The binder covers a patch of strands and loops, with a little helix, on the RelE/StbE replicon stabilization toxin from Archaeoglobales (the sequence may be a single domain of the protein). This surface mixes aromatic side chains, charges of both signs and exposed backbone. The binder is a 114-residue nanobody, numbered sequentially along its chain.

Target: MKRSKENFRVRLSPKAKKFLNKLPKNDRERILSVLGALRENPFSLNIRKLEGTEFHRVRAGRIYRIIIHIDWENRIVVVFKIDKREKVYDRL

Starting nanobody: QVQLVETGGGLVQPGGSLRLSCTASGFTISDYSVTWYRQAPGKQRELVAVIFRGSGSSNYTDSVRGRFTISRDNTKNMVYLQMNSLKPEDTAVYYCNVGSSDSWGQGTQVTVSS

Predicted starting complex, target first:
């Protein structure tokens, strides 16, 4: 089974990139692993719709959430925001 | 008017099969990638499957891979979700969607119960 034929490109917003770069190593590696899974096959993750928006949410462990926009036509996942679950939905 | 209507839900026993239909009116369904989502009581909608515009290639969440098949019939302006080997955890309201639209139909209820 070849996973590479369904690869997505992953783009991070400046805000998401800044948040990621400030994390402790172990937390950053956990999030990077989820971003890798988004690239290889987003369907390997539990993707939930954020009602009333065009965004979806993916978990990264118990603490972090990743807010994404999926461009199905171009196979691009835009990482809009990464934050702790308590804060990530602020100002969406 | 632009609409998607989901039909084909029902009550089945574990191991059973159902075919859901997503009927487009007011636009050409093959111009879009079409997704299926499902929502169990008290949960957020989760992504289940996609059929991509053009190629018609498809993908599925791991929990349904090998059991569900998404397909498109352009002559009928429809997308289908064939669900085999149904399990109680597949119980949900199922919705189809185009692109990343936040416009949802009524959905169709699938209940898998002994």
């Amino acid at each position: 089974m070849k996973r590479s034929k369904e690869n997505f490109r992953v783009r991070l917003s400046p805000k998401a990139k800044k948040f990621l770069n400030k994390l402790p190593k172990n937390d950053r590696e956990r999030i990077l692993s989820v971003l890798g899974a988004l690239r290889e096959n987003p369907f390997s993750l539990n993707i939930r719709k954020l009602e009333g928006t065009e965004f979806h949410r993916v978990r990264a462990g118990r603490i972090y959430r990743i807010i994404i926009h999926i461009d199905w036509e171009n196979r691009i996942v835009v990482v809009f925001k990464i934050d702790k679950r308590e804060k990530v939905y602020d100002r969406l | 008017q632009v609409q998607l209507v989901e039909t084909g839900g029902g009550l089945v026993q574990p191991g059973g099969s159902l075919r859901l239909s997503c009927t487009a009116s007011g636009f050409t369904i093959s111009d879009y990638s079409v997704t299926w989502y499902r929502q169990a009581p008290g949960k957020q909608r989760e992504l289940v499957a996609v059929i991509f515009r053009g190629s018609g290639s498809s993908n599925y969440t791991d929990s349904v891979r090998g059991r569900f098949t998404i397909s498109r019939d352009n002559t009928k302006n429809m997308v289908y979700l064939q669900m085999n080997s149904l399990k109680p955890e597949d119980t949900a309201v199922y919705y189809c969607n185009v692109g990343s639209s936040d416009s949802w139909g009524q959905g169709t209820q699938v209940t898998v119960s002994s």

In the starting complex, the nanobody's framework lies along the target's loop from I47 to E51, CDR1 and CDR2 face the target's F43, W72, E73 and R75, and CDR3 reaches its G52, T53 and I70. Every complex here is a computed model, and every binding outcome is a prediction from such models, with nothing measured. Edits always refer to the binder, and each design is compared with the baseline, the best design up to that point.

## Design 1: F52L+N59R+D102T

With F52L+N59R+D102T, predicted affinity falls sharply. In the baseline, binder F52 rests against the target's F8, W72 and R75, binder N59 hydrogen-bonds to target N41, and binder D102 forms a salt bridge with target K49. The edited nanobody cannot be placed reliably, so there are no new contacts to read, and no single edit can be blamed.

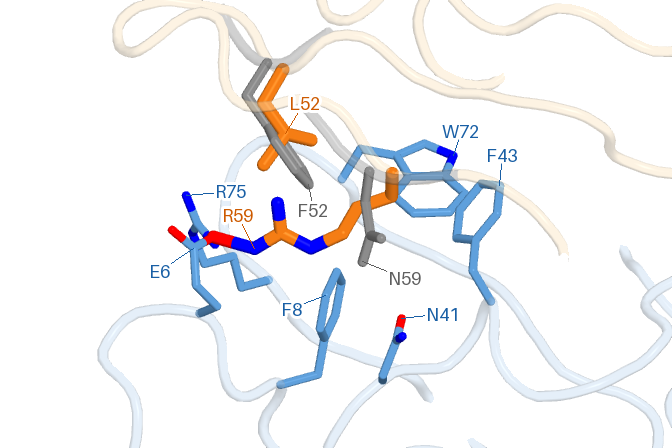
N59R and F52L near target F8, N41, F43, W72 and R75, with old side chains gray, new ones orange and target residues blue. Dashes in these pictures mark polar contacts in a single prediction; only those that persist from model to model count as bonds in the text.

## Design 2: S33F+R53K+S100F

S33F+R53K+S100F comes out far behind in the prediction. Binder S33 and R53 normally hold target E73 through hydrogen bonds and a salt bridge, while binder S100 bonds to the backbone of target I70. No dependable complex emerges. Two small polar residues become large rings, which may crowd the interface, but the three effects cannot be separated.

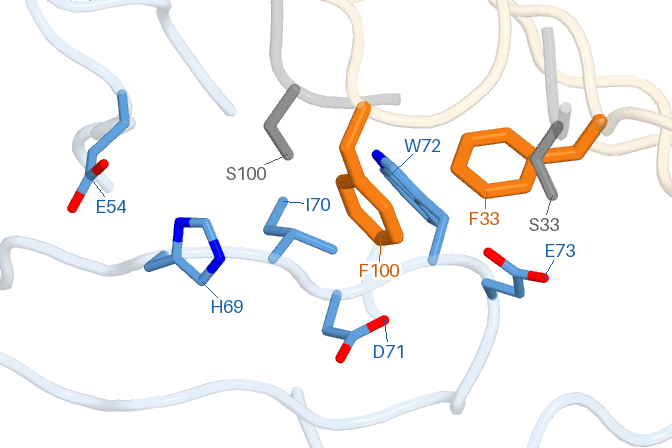
S100F and S33F near target H69, I70, W72 and E73.

## Design 3: F52Y

The predicted effect of F52Y is positive. This CDR2 ring stays against target W72 and R75 but leaves F8, and binder R45 loses its close packing with target E51. Tyrosine adds a hydroxyl that may suit the polar surroundings, although no new bond appears to explain the gain. F52Y is carried into the baseline.

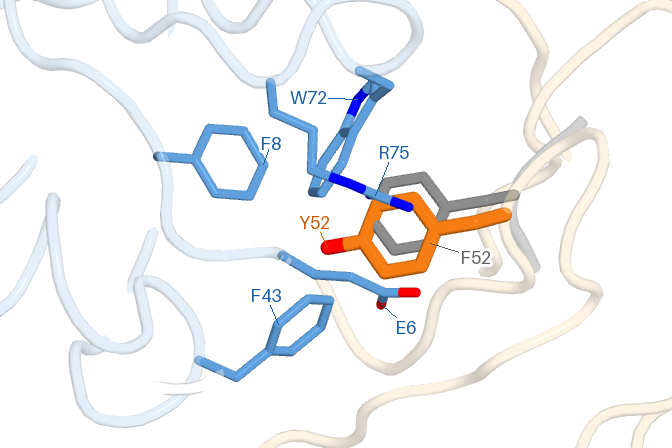
F52Y among target E6, F8, W72 and R75.

## Design 4: S33R

S33R lowers predicted affinity by a large margin. The CDR1 serine hydrogen-bonds to target E73 through both backbone and side chain, and with arginine the model finds no convincing arrangement. A positive charge beside a glutamate looks attractive, but there is probably too little room for so long a side chain.

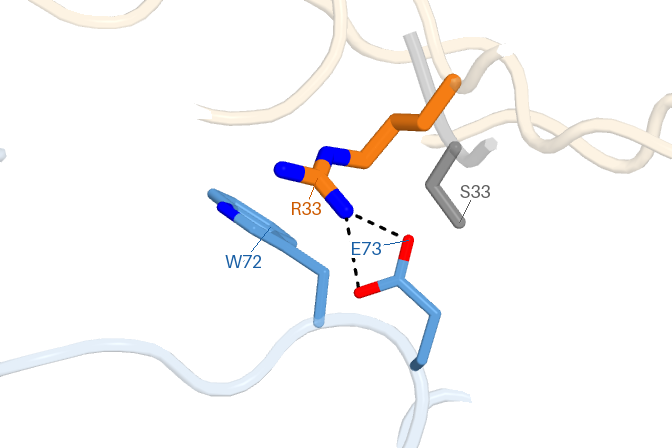
S33R beside target W72 and E73.

## Design 5: Y32Q

Y32Q leaves predicted affinity about the same. Tyrosine and glutamine both only graze target E73, suggesting that this CDR1 side chain contributes little. A hydrogen bond appears elsewhere, from binder E46 to target N46, without a clear benefit, and the baseline keeps Y32.

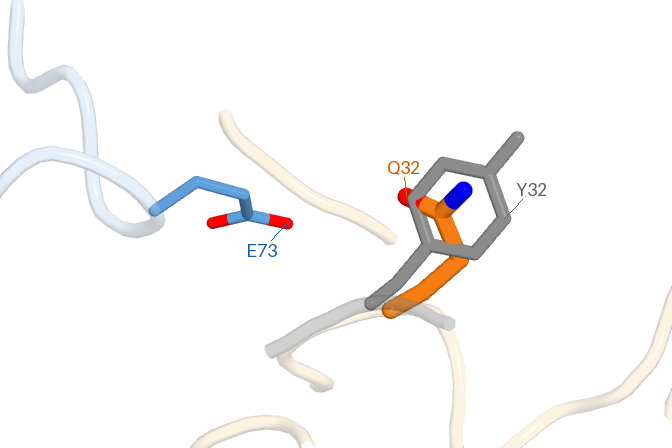
Y32Q near target E73.

## Design 6: S100F

For S100F alone, the predicted effect is strongly negative. In the baseline, this CDR3 serine hydrogen-bonds to target W72 and the backbone of I70. Phenylalanine finds no lasting partner, and nearby binder D102 loses its hold on target G52. The ring seems to fit poorly and disturb the loop around it.

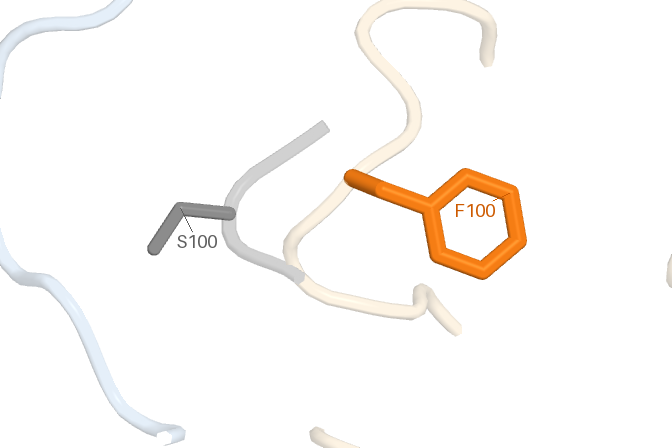
S100F, with the old binder laid onto the new pose and no target residue close enough to draw.

## Design 7: Y52H

Y52H comes out behind in the prediction. Histidine keeps tyrosine's contacts with target W72 and R75 and even adds a hydrogen bond to E6. The contacts therefore do not explain the loss, though the smaller, more polar ring may cover those residues less well. An extra hydrogen bond is no guarantee of a better design.

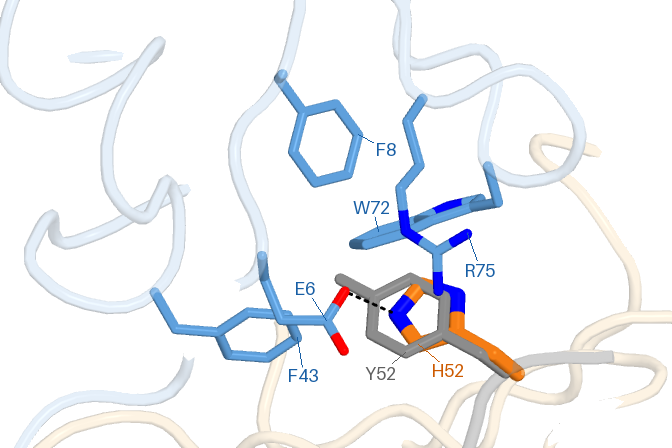
Y52H among target E6, W72 and R75.

## Design 8: S100Y

Predicted affinity drops steeply with S100Y. The serine's bonds to target I70 and W72 give way to a glancing contact with target E54, and binder D102 again loses its bond to the backbone of target G52. Tyrosine has a hydroxyl, as serine does, but like phenylalanine it appears too broad and rigid for this spot.

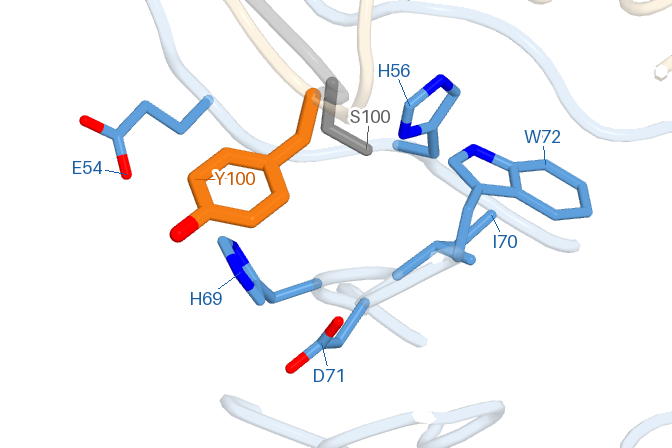
S100Y near target E54, I70 and W72.

## Design 9: N59I

N59I puts the design far behind in the prediction. The CDR2 asparagine both hydrogen-bonds to target N41 and lies against F43, and with isoleucine the binder's placement becomes uncertain. A hydrophobic residue might seem a good neighbor for F43, but it cannot replace the amide's hydrogen bond, and its branched shape may fit badly.

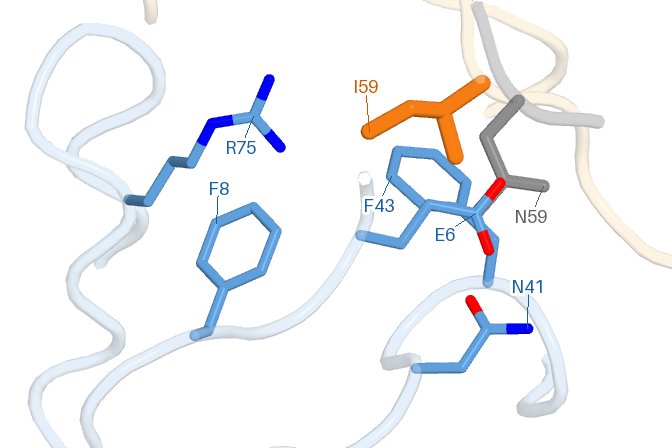
N59I near target E6, N41 and F43.

## Design 10: S57W

S57W has a large negative predicted effect. Binder S57, in CDR2, only brushes target R75, yet with tryptophan the model settles on no reliable complex. Losing so light a contact hardly accounts for this. More plausibly, the large ring obstructs the approach or alters the loop.

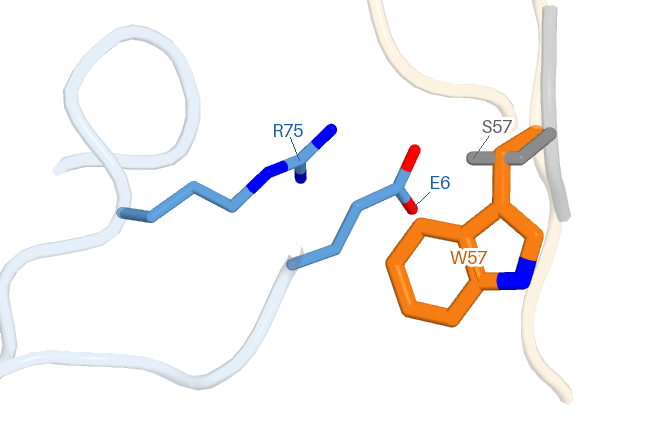
S57W near target E6 and R75, with the variant laid onto the earlier design's pose.

## Design 11: S33G+S57P+N59D

Under S33G+S57P+N59D, predicted affinity falls a long way, and the binder has no well-defined position. Glycine removes the hydroxyl that bonds to target E73, proline constrains the CDR2 backbone near target R75, and aspartate puts a negative charge where the amide met target N41, close to E6. Any of these could contribute.

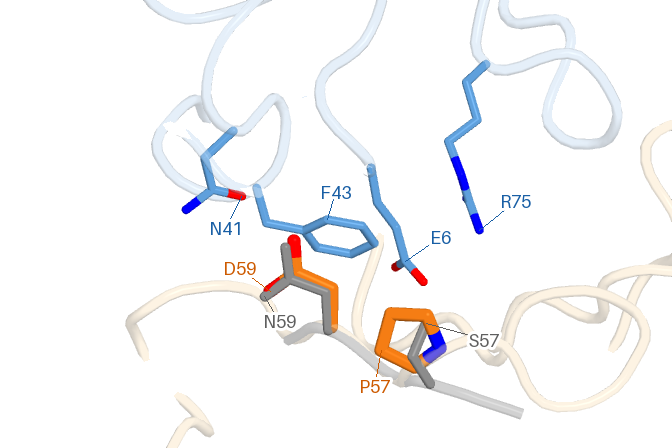
N59D and S57P near target E6, N41, F43 and R75, with the variant laid onto the earlier design's pose.

## Design 12: S33H

S33H also lands far behind in the prediction. The serine's hydrogen bonds with target E73 give way to a complex too uncertain to interpret. Histidine can hydrogen-bond, but it is much bulkier. Together with S33R, this suggests that the site needs a small polar residue.

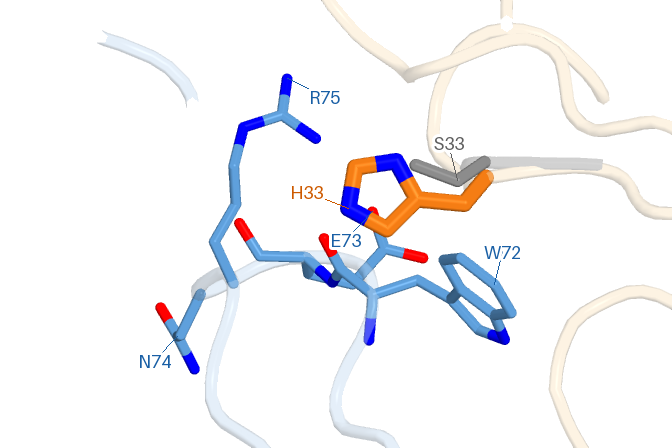
S33H near target W72 and E73, with the variant laid onto the earlier design's pose.

## Design 13: D31K+S55G+D102N

Predicted affinity rises with D31K+S55G+D102N. Binder positions 31, in CDR1, and 55, in CDR2, have no persistent target contact before or after. In the current baseline, binder D102 shows no salt bridge to target K49 and sits near the like charge of target E51. Asparagine removes that repulsion and stays against target G52 and T53, keeping the backbone bond to G52 but not to T53. Binder R45 also regains its packing with E51.

Charge relief is a plausible explanation, but the other two edits may matter. All three enter the baseline.

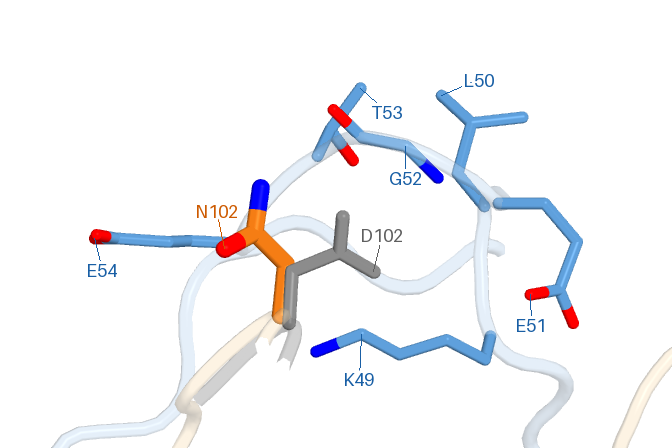
D102N beside target K49, E51, G52 and T53.

## Design 14: R53K+S58T+N102D

R53K+S58T+N102D has a negative predicted effect. Binder K53 still touches target E73 but lacks arginine's salt bridge, and binder position 58 stays out of contact. The restored aspartate at 102 meets only target T53, losing G52. Bonds from binder Q44 to target R57 and from binder S100 to target K49 also disappear. With several sites weakened, the cost cannot be assigned to one edit.

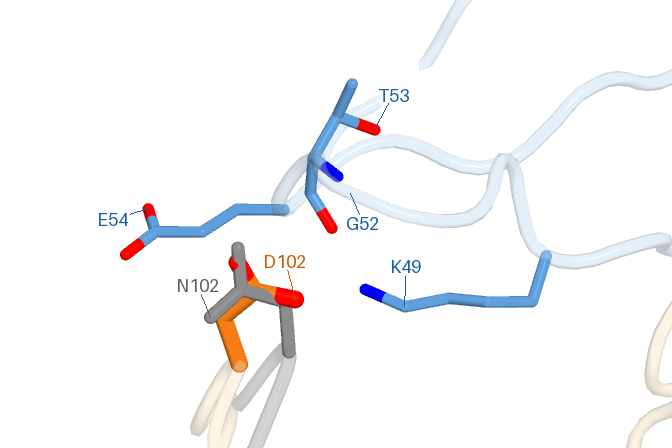
N102D beside target K49, G52 and T53.

## Design 15: S100K

With S100K, predicted affinity is essentially unchanged. Lysine gives up the serine's bonds to target K49 and I70 and only skims target E54 and H69. Binder S101 loses its bond to K49 too, and binder N102 its packing with target G52. The serine's bonds are apparently dispensable here, so the trouble with phenylalanine and tyrosine more likely lies in their shape: a flexible lysine can bend away. The baseline retains S100.

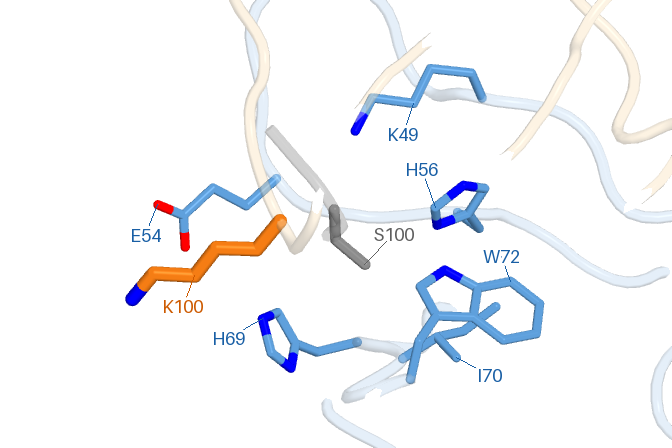
S100K near target K49, E54, H69 and I70.

## Design 16: Y32G+V50A+N59S

Y32G+V50A+N59S trails the baseline badly in the prediction. Binder G32 still grazes target E73, and binder A50 still meets F43 and W72, though with less hydrophobic surface. Binder S59 keeps F43 but loses the hydrogen bonds that asparagine now makes to target E6 and N41. The backbone pairing of binder L47 with target I47 breaks as well.

New contacts, including binder S57 with target R75, do not compensate. Shrinking three side chains together may let the binder shift out of register.

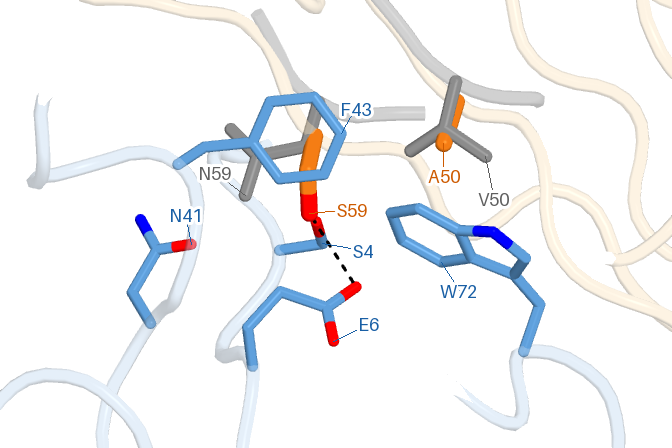
N59S and V50A near target E6, N41, F43 and W72.

## Design 17: G54K

G54K comes out ahead in the prediction. Neither glycine nor lysine at this CDR2 position makes a sustained target contact, and neighboring binder R53 loses its packing against target E73 while keeping the salt bridge. The contacts do not explain the gain, which might come from loop shape or longer-range electrostatics. G54K joins the baseline.

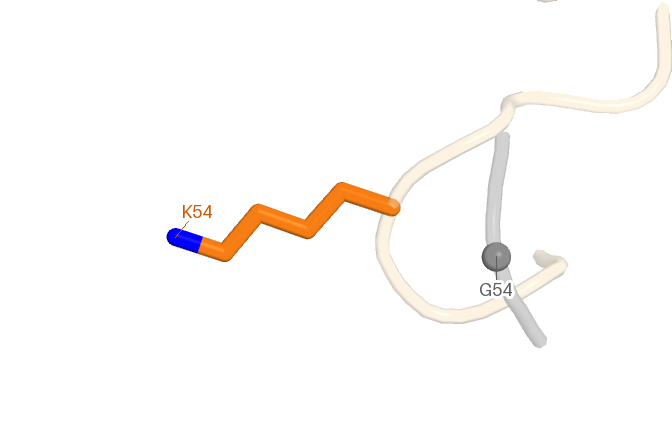
G54K, with no target residue close enough to draw.

## Design 18: Y52R+R53G+S101G

Y52R+R53G+S101G sends predicted affinity sharply down. Binder Y52, which by now hydrogen-bonds to target E6 and lies against W72 and R75, becomes an arginine that bonds to the W72 backbone but brings positive charge close to R75. Binder G53 trades the salt bridge to target E73 for a backbone hydrogen bond. Binder G101 keeps its backbone bond to target K49, but binder N102 loses those to target G52 and T53. Repulsion and lost bonds probably combine, in unknown shares.

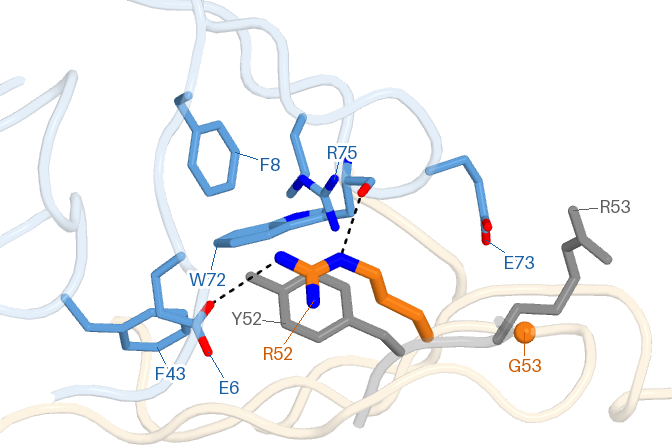
Y52R and R53G among target E6, W72, E73 and R75.

## What this target wants

The best design overall is design 17, which carries D31K+F52Y+G54K+S55G+D102N. Its interface is modeled with confidence, and it comes out far ahead of the starting nanobody in the prediction.

Its sequence: QVQLVETGGGLVQPGGSLRLSCTASGFTISKYSVTWYRQAPGKQRELVAVIYRKGGSSNYTDSVRGRFTISRDNTKNMVYLQMNSLKPEDTAVYYCNVGSSNSWGQGTQVTVSS

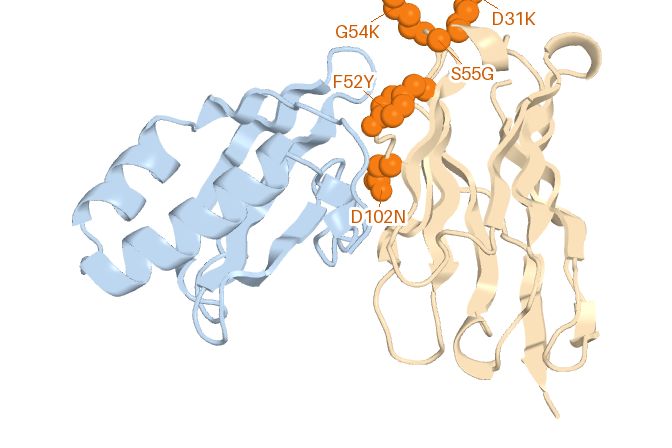
The whole final complex, with the target pale blue, the binder pale orange and side chains that differ from the start as orange spheres.

The framework carries much of the modeled interface. Binder R45 and L47 pair backbones with target K49 and I47, binder R45 and E46 form salt bridges with target E51 and R48, and binder Y37 and Q44 bond to target H56 and R57. Binder L47 and V50 cover target F43 and W72 with hydrophobic side chains. Of these, only V50 is edited, and never alone, so their importance is inferred from contacts.

In the binder's loops, the predictions favor tyrosine at 52 against target W72 and R75, a small serine at 33 for target E73, and asparagine at 59 for target E6 and N41. Arginine at 53, pairing with E73, and neutral asparagine at 102, beside target G52 and T53, also look preferable, though that evidence comes from combined edits. Lysine at 54 is favored without any direct contact, while glutamine at 32 and lysine at 100 are merely tolerated.

The predictions argue against bulky residues at binder position 33, aromatic rings at 100, tryptophan at 57, isoleucine at 59 and histidine in place of Y52. More tentatively, they favor keeping like charges away from the target's E51 and R75.